# Side-chain swaps in a minibinder against Halodesulfovibrio ZapA

The target was ZapA from Halodesulfovibrio, a bacterial cell division protein.

Target sequence: MRSFNLKILGTEVSFKSEADHDTVERAKVLVEDRYNALYSPGMPISKEKLLTFLLLGLADDYLQTADKLHALEERLERLTTKVESCADNNAAPQE

Starting binder, 91 residues: NRRRRAAEEVVRAHRRRMWMFGLMMQDVRNDEETGDSPEEKKEKIRRIAARARQYARADLREVRALGVAEAIREAERIFRQFERLVEALLN

Predicted starting complex, target first:
């Protein structure tokens, strides 16, 4: 368990986690980079709405990545089955 | 093959940003809670679009430097779609 004291988007948070500090820092950097891409001083959008759009964009990225992962997992399963079938048919334990 | 992956990441980030700025401009247009006049809404949309263009131009410069033709075409298509949305919302 590691203790963390962070300032993210101007908000201070404290918590304990088994994550390493680099993983948490990279997550903080990602969030702040995405927010700063949407925000500048004088932007005519409330912080609440900017955070809502930020969350929507992150959720969209997550869902697209999850779909790609599932598709890759299916392709790997098909390749694994095909390799096992070829090995069984050849009965070549000398490999 | 690293250039192709780098270009795909630039295009992915570019698509996401243009989509988000598009949603923000539409939300301003459709807002009925702030009491903004049509002209005040258009000014907000112009400011959002200006920010989006700064990022889009940087994205296009980056993907062009990577030299992956299909990524360049896709980034340019996304930016053109964004500009058509701006025109529709302001006119």
């Amino acid at each position: 368990m590691r203790s963390f004291n962070l300032k993210i988007l101007g908000t201070e948070v404290s918590f304990k986690s088994e994550a390493d500090h680099d993983t948490v820092e990279r997550a903080k950097v990602l969030v702040e980079d995405r927010y700063n891409a949407l925000y500048s001083p004088g932007m005519p959008i409330s912080k609440e709405k900017l955070l809502t759009f930020l969350l929507l964009g992150l959720a969209d990225d997550y869902l697209q990545t999850a779909d790609k992962l599932h598709a890759l997992e299916e392709r790997l399963e098909r390749l694994t089955t095909k390799v096992e079938s070829c090995a069984d048919n050849n009965a070549a334990p000398q490999e | 093959n690293r250039r192709r992956r780098a270009a795909e990441e630039v295009v992915r980030a570019h698509r996401r940003r243009m989509w988000m700025f598009g949603l923000m401009m539409q939300d301003v247009r459709n807002d009925e809670e702030t009491g903004d006049s049509p002209e005040e809404k258009k000014e907000k949309i112009r400011r959002i679009a200006a920010r989006a263009r700064q990022y889009a131009r940087a994205d296009l410069r980056e993907v062009r430097a990577l030299g992956v033709a299909e990524a360049i075409r896709e980034a340019e298509r996304i930016f053109r779609q964004f500009e058509r949305l701006v025109e529709a919302l302001l006119n």

The site on ZapA comprised helical surface and a loop. The helices presented a largely nonpolar patch (A37, L38, L50, F53, L56 and G57) bordered by charged residues (R34, K49, D60, D61 and K68), while the loop contributed Y39, S40, G42, M43, P44 and I45. All structures and binding outcomes described here were predicted by computation, not measured.

Each round applied one or two swaps to the current lead, the best design up to that point, beginning with the starting binder.

## Round 1: R12E

R12, in binder helix 1, had no steady target contact and was swapped for glutamate. Predicted binding after R12E was on par with that of the current lead. E12 formed a salt bridge with target K68, but exposed charge pairs compete with water, which may explain the lack of benefit. The swap was not kept.

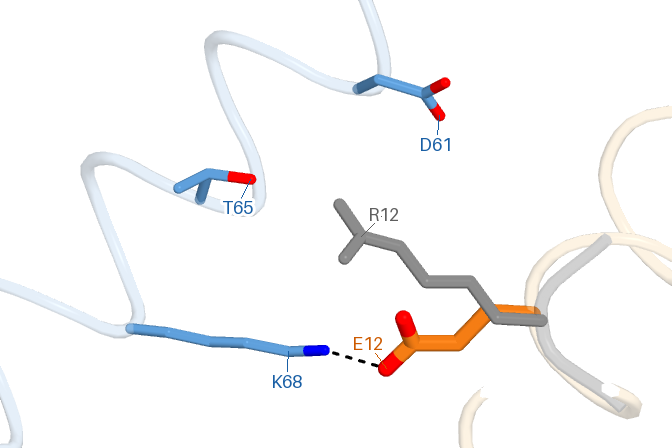
R12E, with the old side chain in gray, the new one in orange, and target D61, T65 and K68 in blue. Dashes in these pictures mark polar contacts in a single prediction; the text follows the consensus of the predictions, so the two can differ.

## Round 2: G22A

Alanine replaced G22, a helix 1 residue without steady target contact. The G22A variant showed essentially unchanged predicted binding and was set aside. A22 did not engage ZapA either, and alanine's greater tendency to form helices apparently made little difference.

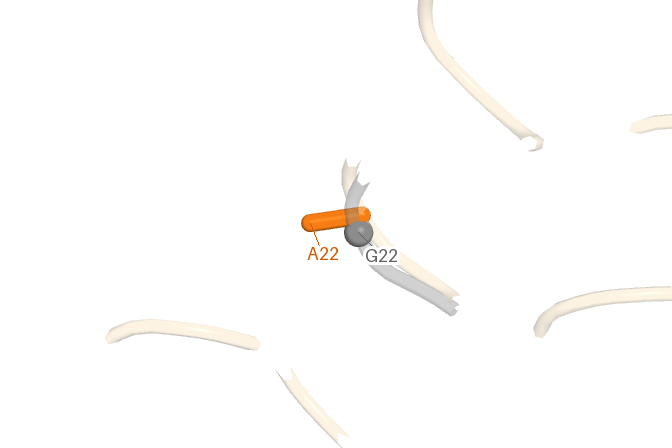
G22A, with no target residue near enough to be drawn.

## Round 3: F21Y and R51E

Binder F21 rested against target L38, while R51 in helix 2 lay against target M43 and hydrogen-bonded to the backbone of N36 and Y39. Together, F21Y and R51E were predicted to leave the binder about as potent at binding as the current lead. Y21 hydrogen-bonded to the backbone of target A37, and E51 to S40 while still touching M43. Binder M24 lost contact with target I45. The new interactions may have roughly offset those lost, and neither swap was kept.

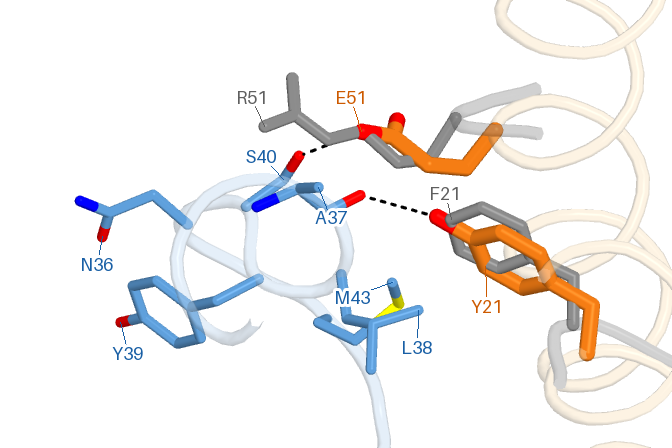
F21Y and R51E with target N36, A37, L38, Y39, S40 and M43.

## Round 4: R16E and D27F

In helix 1, R16 formed a salt bridge with target D61 and lay against the like-charged R34. Binder D27 formed a salt bridge with target K49 and touched F53. Predicted binding after R16E and D27F was worse than that of the current lead, and the binder could not be placed reliably. Each swap removed the charge needed for a salt bridge, so either could have been responsible.

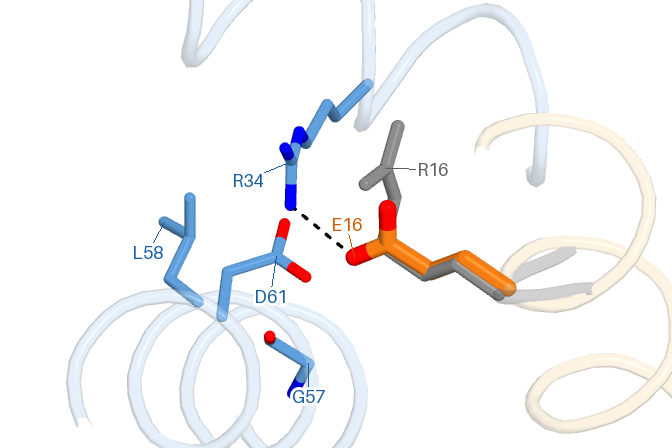
R16E with target R34, G57, L58 and D61.

## Round 5: M20W and K44G

M20 in binder helix 1 sat against target F53 and G57, and K44 in helix 2 against the loop residue P44 of ZapA. The M20W/K44G variant showed poorer predicted binding, with no dependable model of the complex. Tryptophan may have been too bulky, while glycine removed a contacting side chain and may have loosened helix 2. The two effects could not be separated.

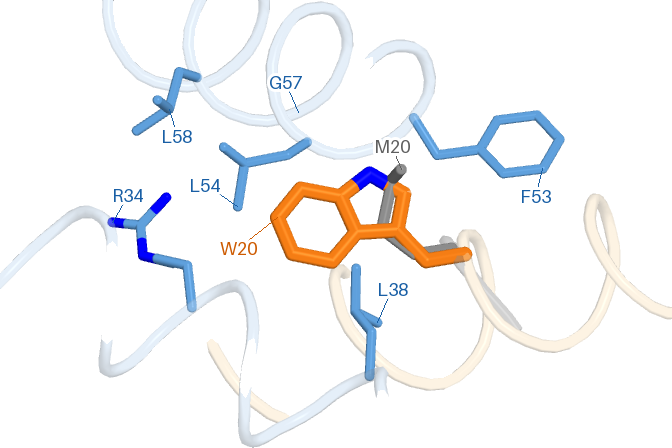
M20W with target R34, L38, F53, L54, G57 and L58.

## Round 6: R12S and D27F

Serine replaced binder R12, which lacked a steady partner, and phenylalanine replaced D27, which engaged target K49 and F53. The pair was predicted to make the binder less potent at binding than the current lead, and its position on ZapA was uncertain. Because rounds 4 and 6 shared D27F, and position 12 had tolerated glutamate, losing the charge opposite K49 was the likelier cause.

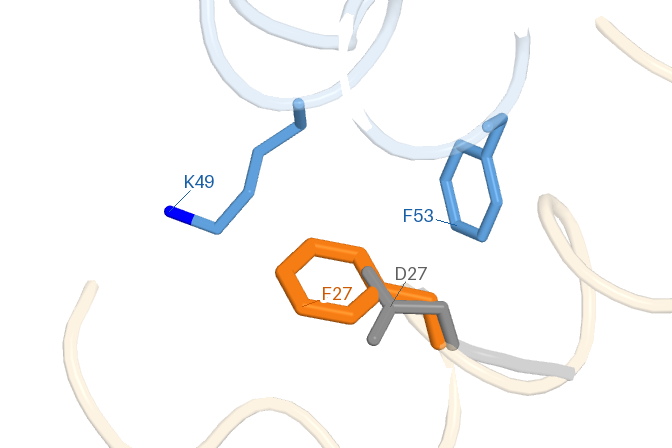
D27F with target K49 and F53.

## Round 7: R17H and M20L

In helix 1, R17 only grazed target A37, whereas M20 contacted target F53 and G57. Predicted binding after R17H and M20L was far better than that of the current lead, and both swaps were carried forward.

H17 remained marginal to the interface, L20 nestled against target L38 and G57, and binder R12 gained a hydrogen bond to the backbone of target D61. A glycine such as G57 leaves a hollow on a helix, which leucine may have filled with less loss of flexibility than methionine. The contacts pointed toward M20L, although neither swap was tested alone.

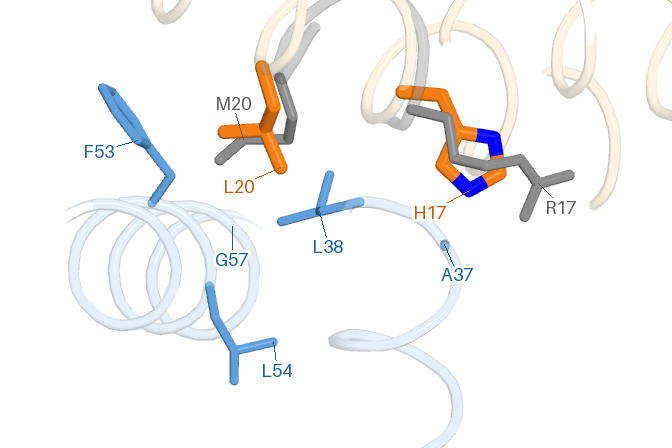
R17H and M20L with target A37, L38, F53, L54 and G57.

## Round 8: L20Q and K44L

Binder L20 touched target L38 and G57, and binder K44 touched target P44. The L20Q/K44L variant showed much poorer predicted binding. Both new residues kept those partners, and Q20 added a hydrogen bond to the backbone of target F53. However, binder R47 and I48 lost their packing against target P44, as did R51 against target S40. Burial of a polar amide in a nonpolar patch, a looser hold on the loop, or both could explain the decline.

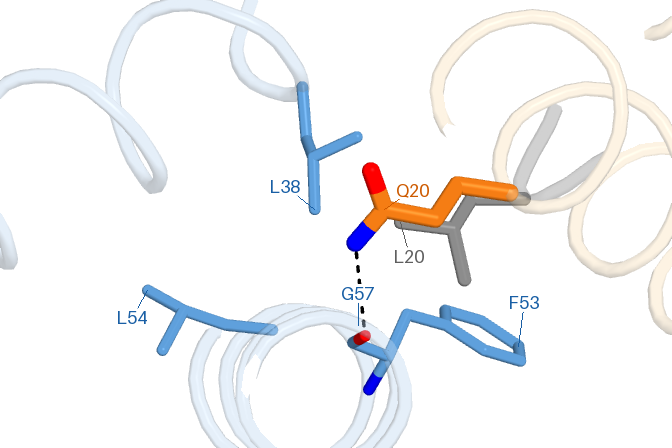
L20Q with target L38, F53, L54 and G57.

## Round 9: W19M

W19 in helix 1 spanned target L56 and D60. W19M was predicted to render the binder less potent at binding than the current lead. M19 reached only D60, and binder M24 lost contact with target L38. The slender methionine probably could not cover the same surface as the broad indole ring.

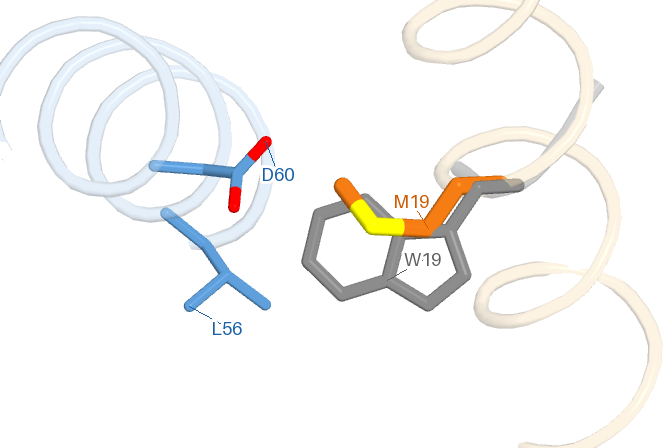
W19M with target L56 and D60.

## Round 10: A50R

Arginine replaced A50, a helix 2 residue with no consistent target contact. Predicted binding after A50R was on par with that of the current lead, which was retained. Even the long R50 side chain found no steady partner, suggesting that the position lay outside the interface.

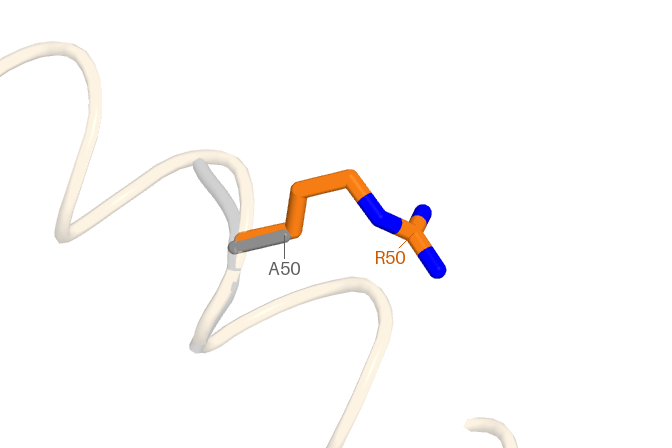
A50R, with no target residue within drawing range.

## Round 11: L23V and D27R

Binder L23 and D27 both leaned on target F53, and D27 also paired with target K49. The L23V/D27R variant showed much poorer predicted binding, and no reliable bound arrangement emerged. Arginine may have turned attraction to K49 into repulsion, while the shorter, β-branched valine may have fallen short of F53 or weakened the helix. Their shares in the loss were unresolved.

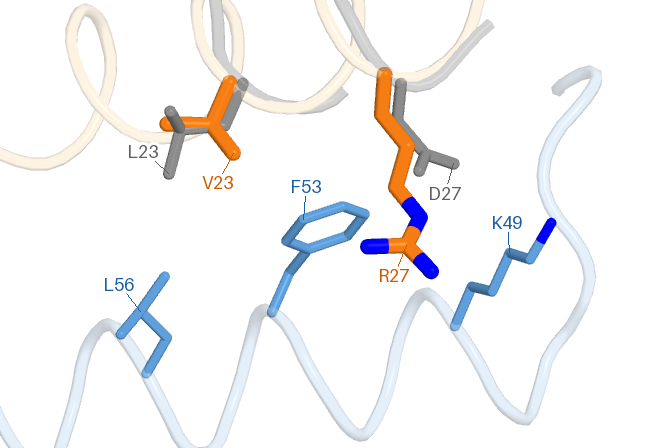
L23V and D27R with target K49, F53 and L56.

## Round 12: H17W and L23F

Binder H17 brushed target A37, and binder L23 contacted target F53. H17W with L23F was predicted to make the binder far less potent at binding than the current lead. Contacts nevertheless spread: W17 met target R34, A37 and L38, F23 met F53 and L56, and binder R16 pressed against D61. Binder M24, however, lost target L50. One or both larger rings may have disturbed the seating of helix 1.

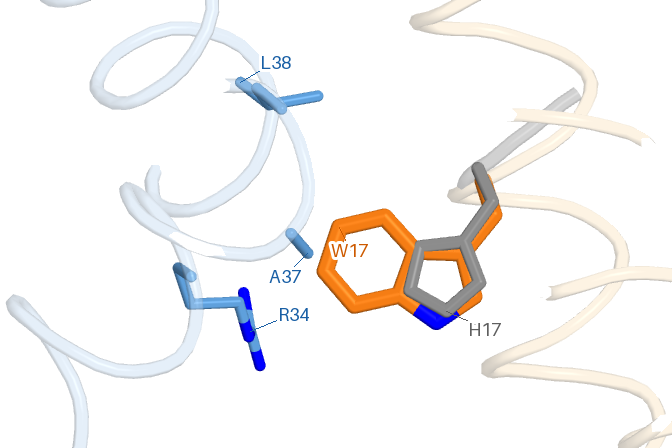
H17W with target R34, A37 and L38.

## Round 13: R16H

In the current lead, R16 lay against target G57 and the like-charged R34. Predicted binding after R16H was worse than that of the lead. H16 kept G57 and hydrogen-bonded to target D61, but binder R12 lost its hydrogen bonds to D61 and T65, and M24 lost target L38. Arginine's reach may have helped position the helix, outweighing any repulsion from R34.

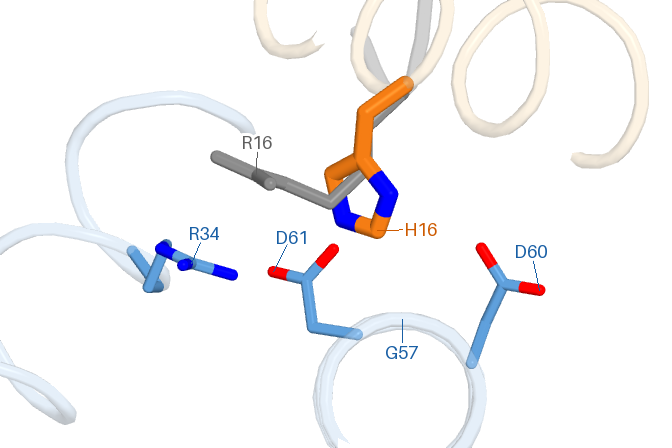
R16H with target R34, G57, D60 and D61.

## Round 14: W19F

Binder W19, which covered target L56 and D60, was swapped for phenylalanine. The W19F variant showed much poorer predicted binding. F19 made no lasting target contact, binder R16 lost target G57, and binder M24 lost target L38. Together with W19M, this suggested that the position needed tryptophan's size and shape, and that an aromatic or nonpolar group alone was insufficient.

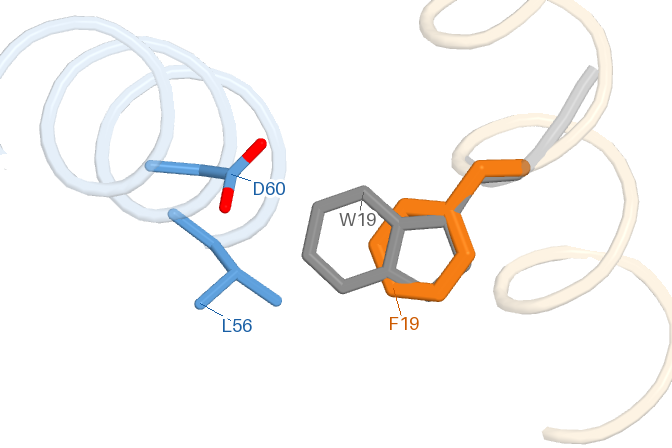
W19F with target L56 and D60.

## Round 15: I48E

I48 in helix 2 fitted against M43, P44 and I45 of the target loop. I48E was predicted to leave the binder less potent at binding than the current lead. E48 retained only P44, binder R47 lost target G42 and P44, and binder M24 lost target L50. New contacts from binder V28 to P44 and from R51 to the backbone of target L38 apparently did not compensate. A carboxylate was probably ill suited to this nonpolar stretch.

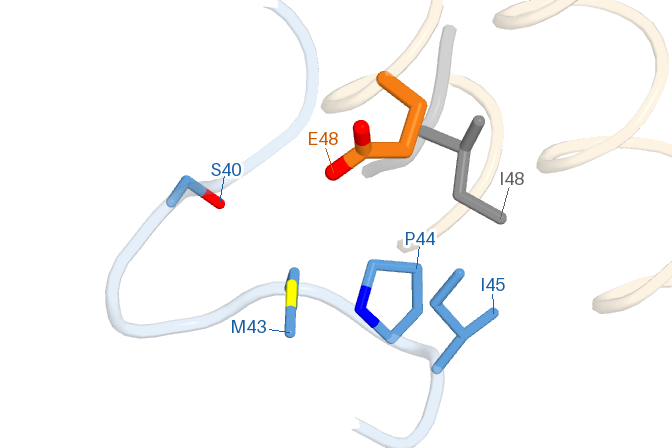
I48E with target S40, M43, P44 and I45.

## Round 16: Y55V

Y55 in helix 2 rested on target A37 and was swapped for valine. Predicted binding after Y55V was far better than that of the current lead, and the swap was carried forward. V55 only skimmed A37, so the contacts did not explain the gain. Removing the bulky ring may have let the neighboring interface settle more comfortably.

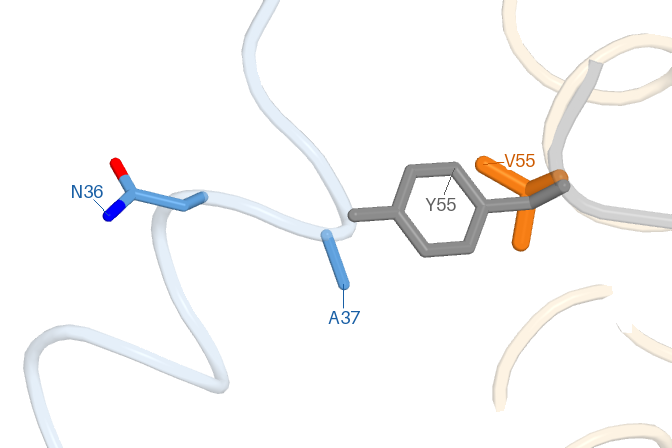
Y55V with target N36 and A37.

## Round 17: K44F

Phenylalanine replaced binder K44, which lay against target P44. The K44F variant showed poorer predicted binding. F44 still touched P44, leaving no clear explanation in the contacts. Lysine may have suited the spot by offering a nonpolar stem with a water-compatible tip, an idea consistent with the paired swaps that included K44G and K44L.

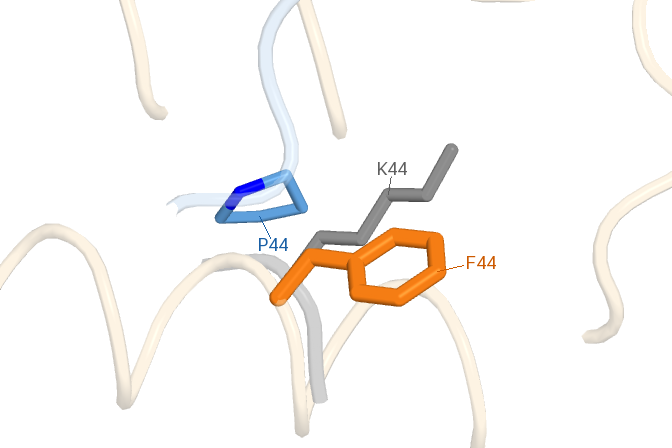
K44F with target P44.

## Round 18: R51W

Binder R51 hydrogen-bonded to the backbone of target N36, A37 and Y39 and lay along Y39, S40 and M43. R51W was predicted to leave the binder about as potent at binding as the current lead, and was not kept. W51 preserved the packing but hydrogen-bonded only to A37. Since glutamate had also been tolerated alongside F21Y, arginine's full set of backbone bonds appeared dispensable.

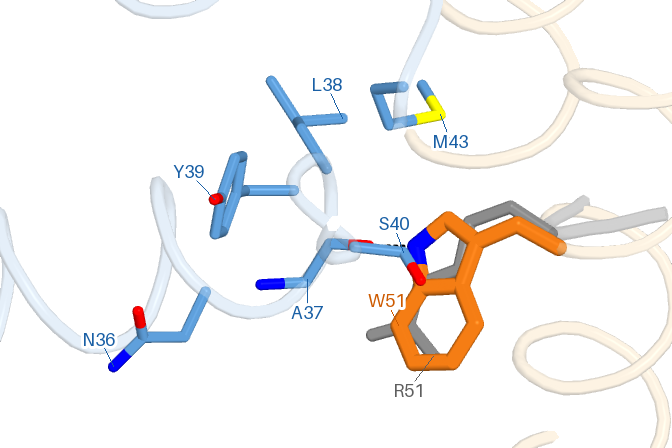
R51W with target N36, A37, L38, Y39, S40 and M43.

## Round 19: E9D

E9 in helix 1, which had no steady target contact, was shortened to aspartate. Predicted binding after E9D was on par with that of the current lead, which was retained. D9 likewise found no partner. Binder R12 lost its hydrogen bond to the backbone of target D61, suggesting that this bond contributed little by itself.

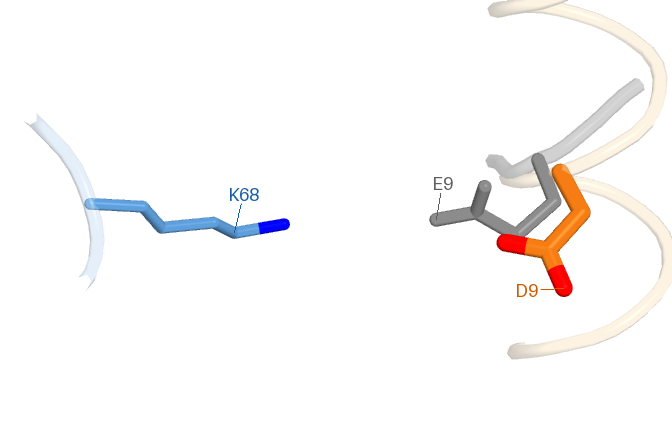
E9D with target K68.

## The final design and what the predictions favored

The highest-ranked design, from round 16, carried R17H, M20L and Y55V. Its predicted binding was far better than that of the starting binder, and its interface was modelled with confidence.

Final binder sequence: NRRRRAAEEVVRAHRRHMWLFGLMMQDVRNDEETGDSPEEKKEKIRRIAARARQVARADLREVRALGVAEAIREAERIFRQFERLVEALLN

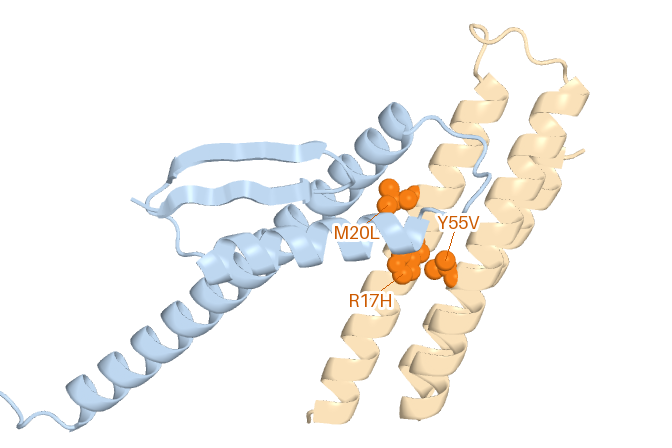
The whole final complex, with the target in pale blue, the binder in pale orange, and side chains that differ from the start as orange spheres.

The predictions favored a nonpolar face on binder helix 1, with W19, L20, F21, L23 and M24 covering target L38, I45, L50, F53, L56 and G57. Single swaps supported tryptophan at 19 and arginine at 16. Paired swaps suggested, less directly, a medium-sized nonpolar residue such as leucine at 20 and 23, and an acidic residue at 27 opposite target K49. On helix 2, the predictions favored lysine at 44 and a nonpolar residue at 48 against the target loop around P44, with compact valine over tyrosine at 55. Binder positions 9, 12, 22, 50 and 51 tolerated change.

The changes to avoid, by these predictions, were shrinking binder W19, charging position 48 and replacing K44 with a hydrophobic residue. Removing the acid at 27, making position 20 polar, and adding large rings at 17, 20 or 23 were probably unfavorable too. Extra contacts did not by themselves improve predicted binding, which appeared to depend more on matching side-chain size and polarity to the ZapA surface.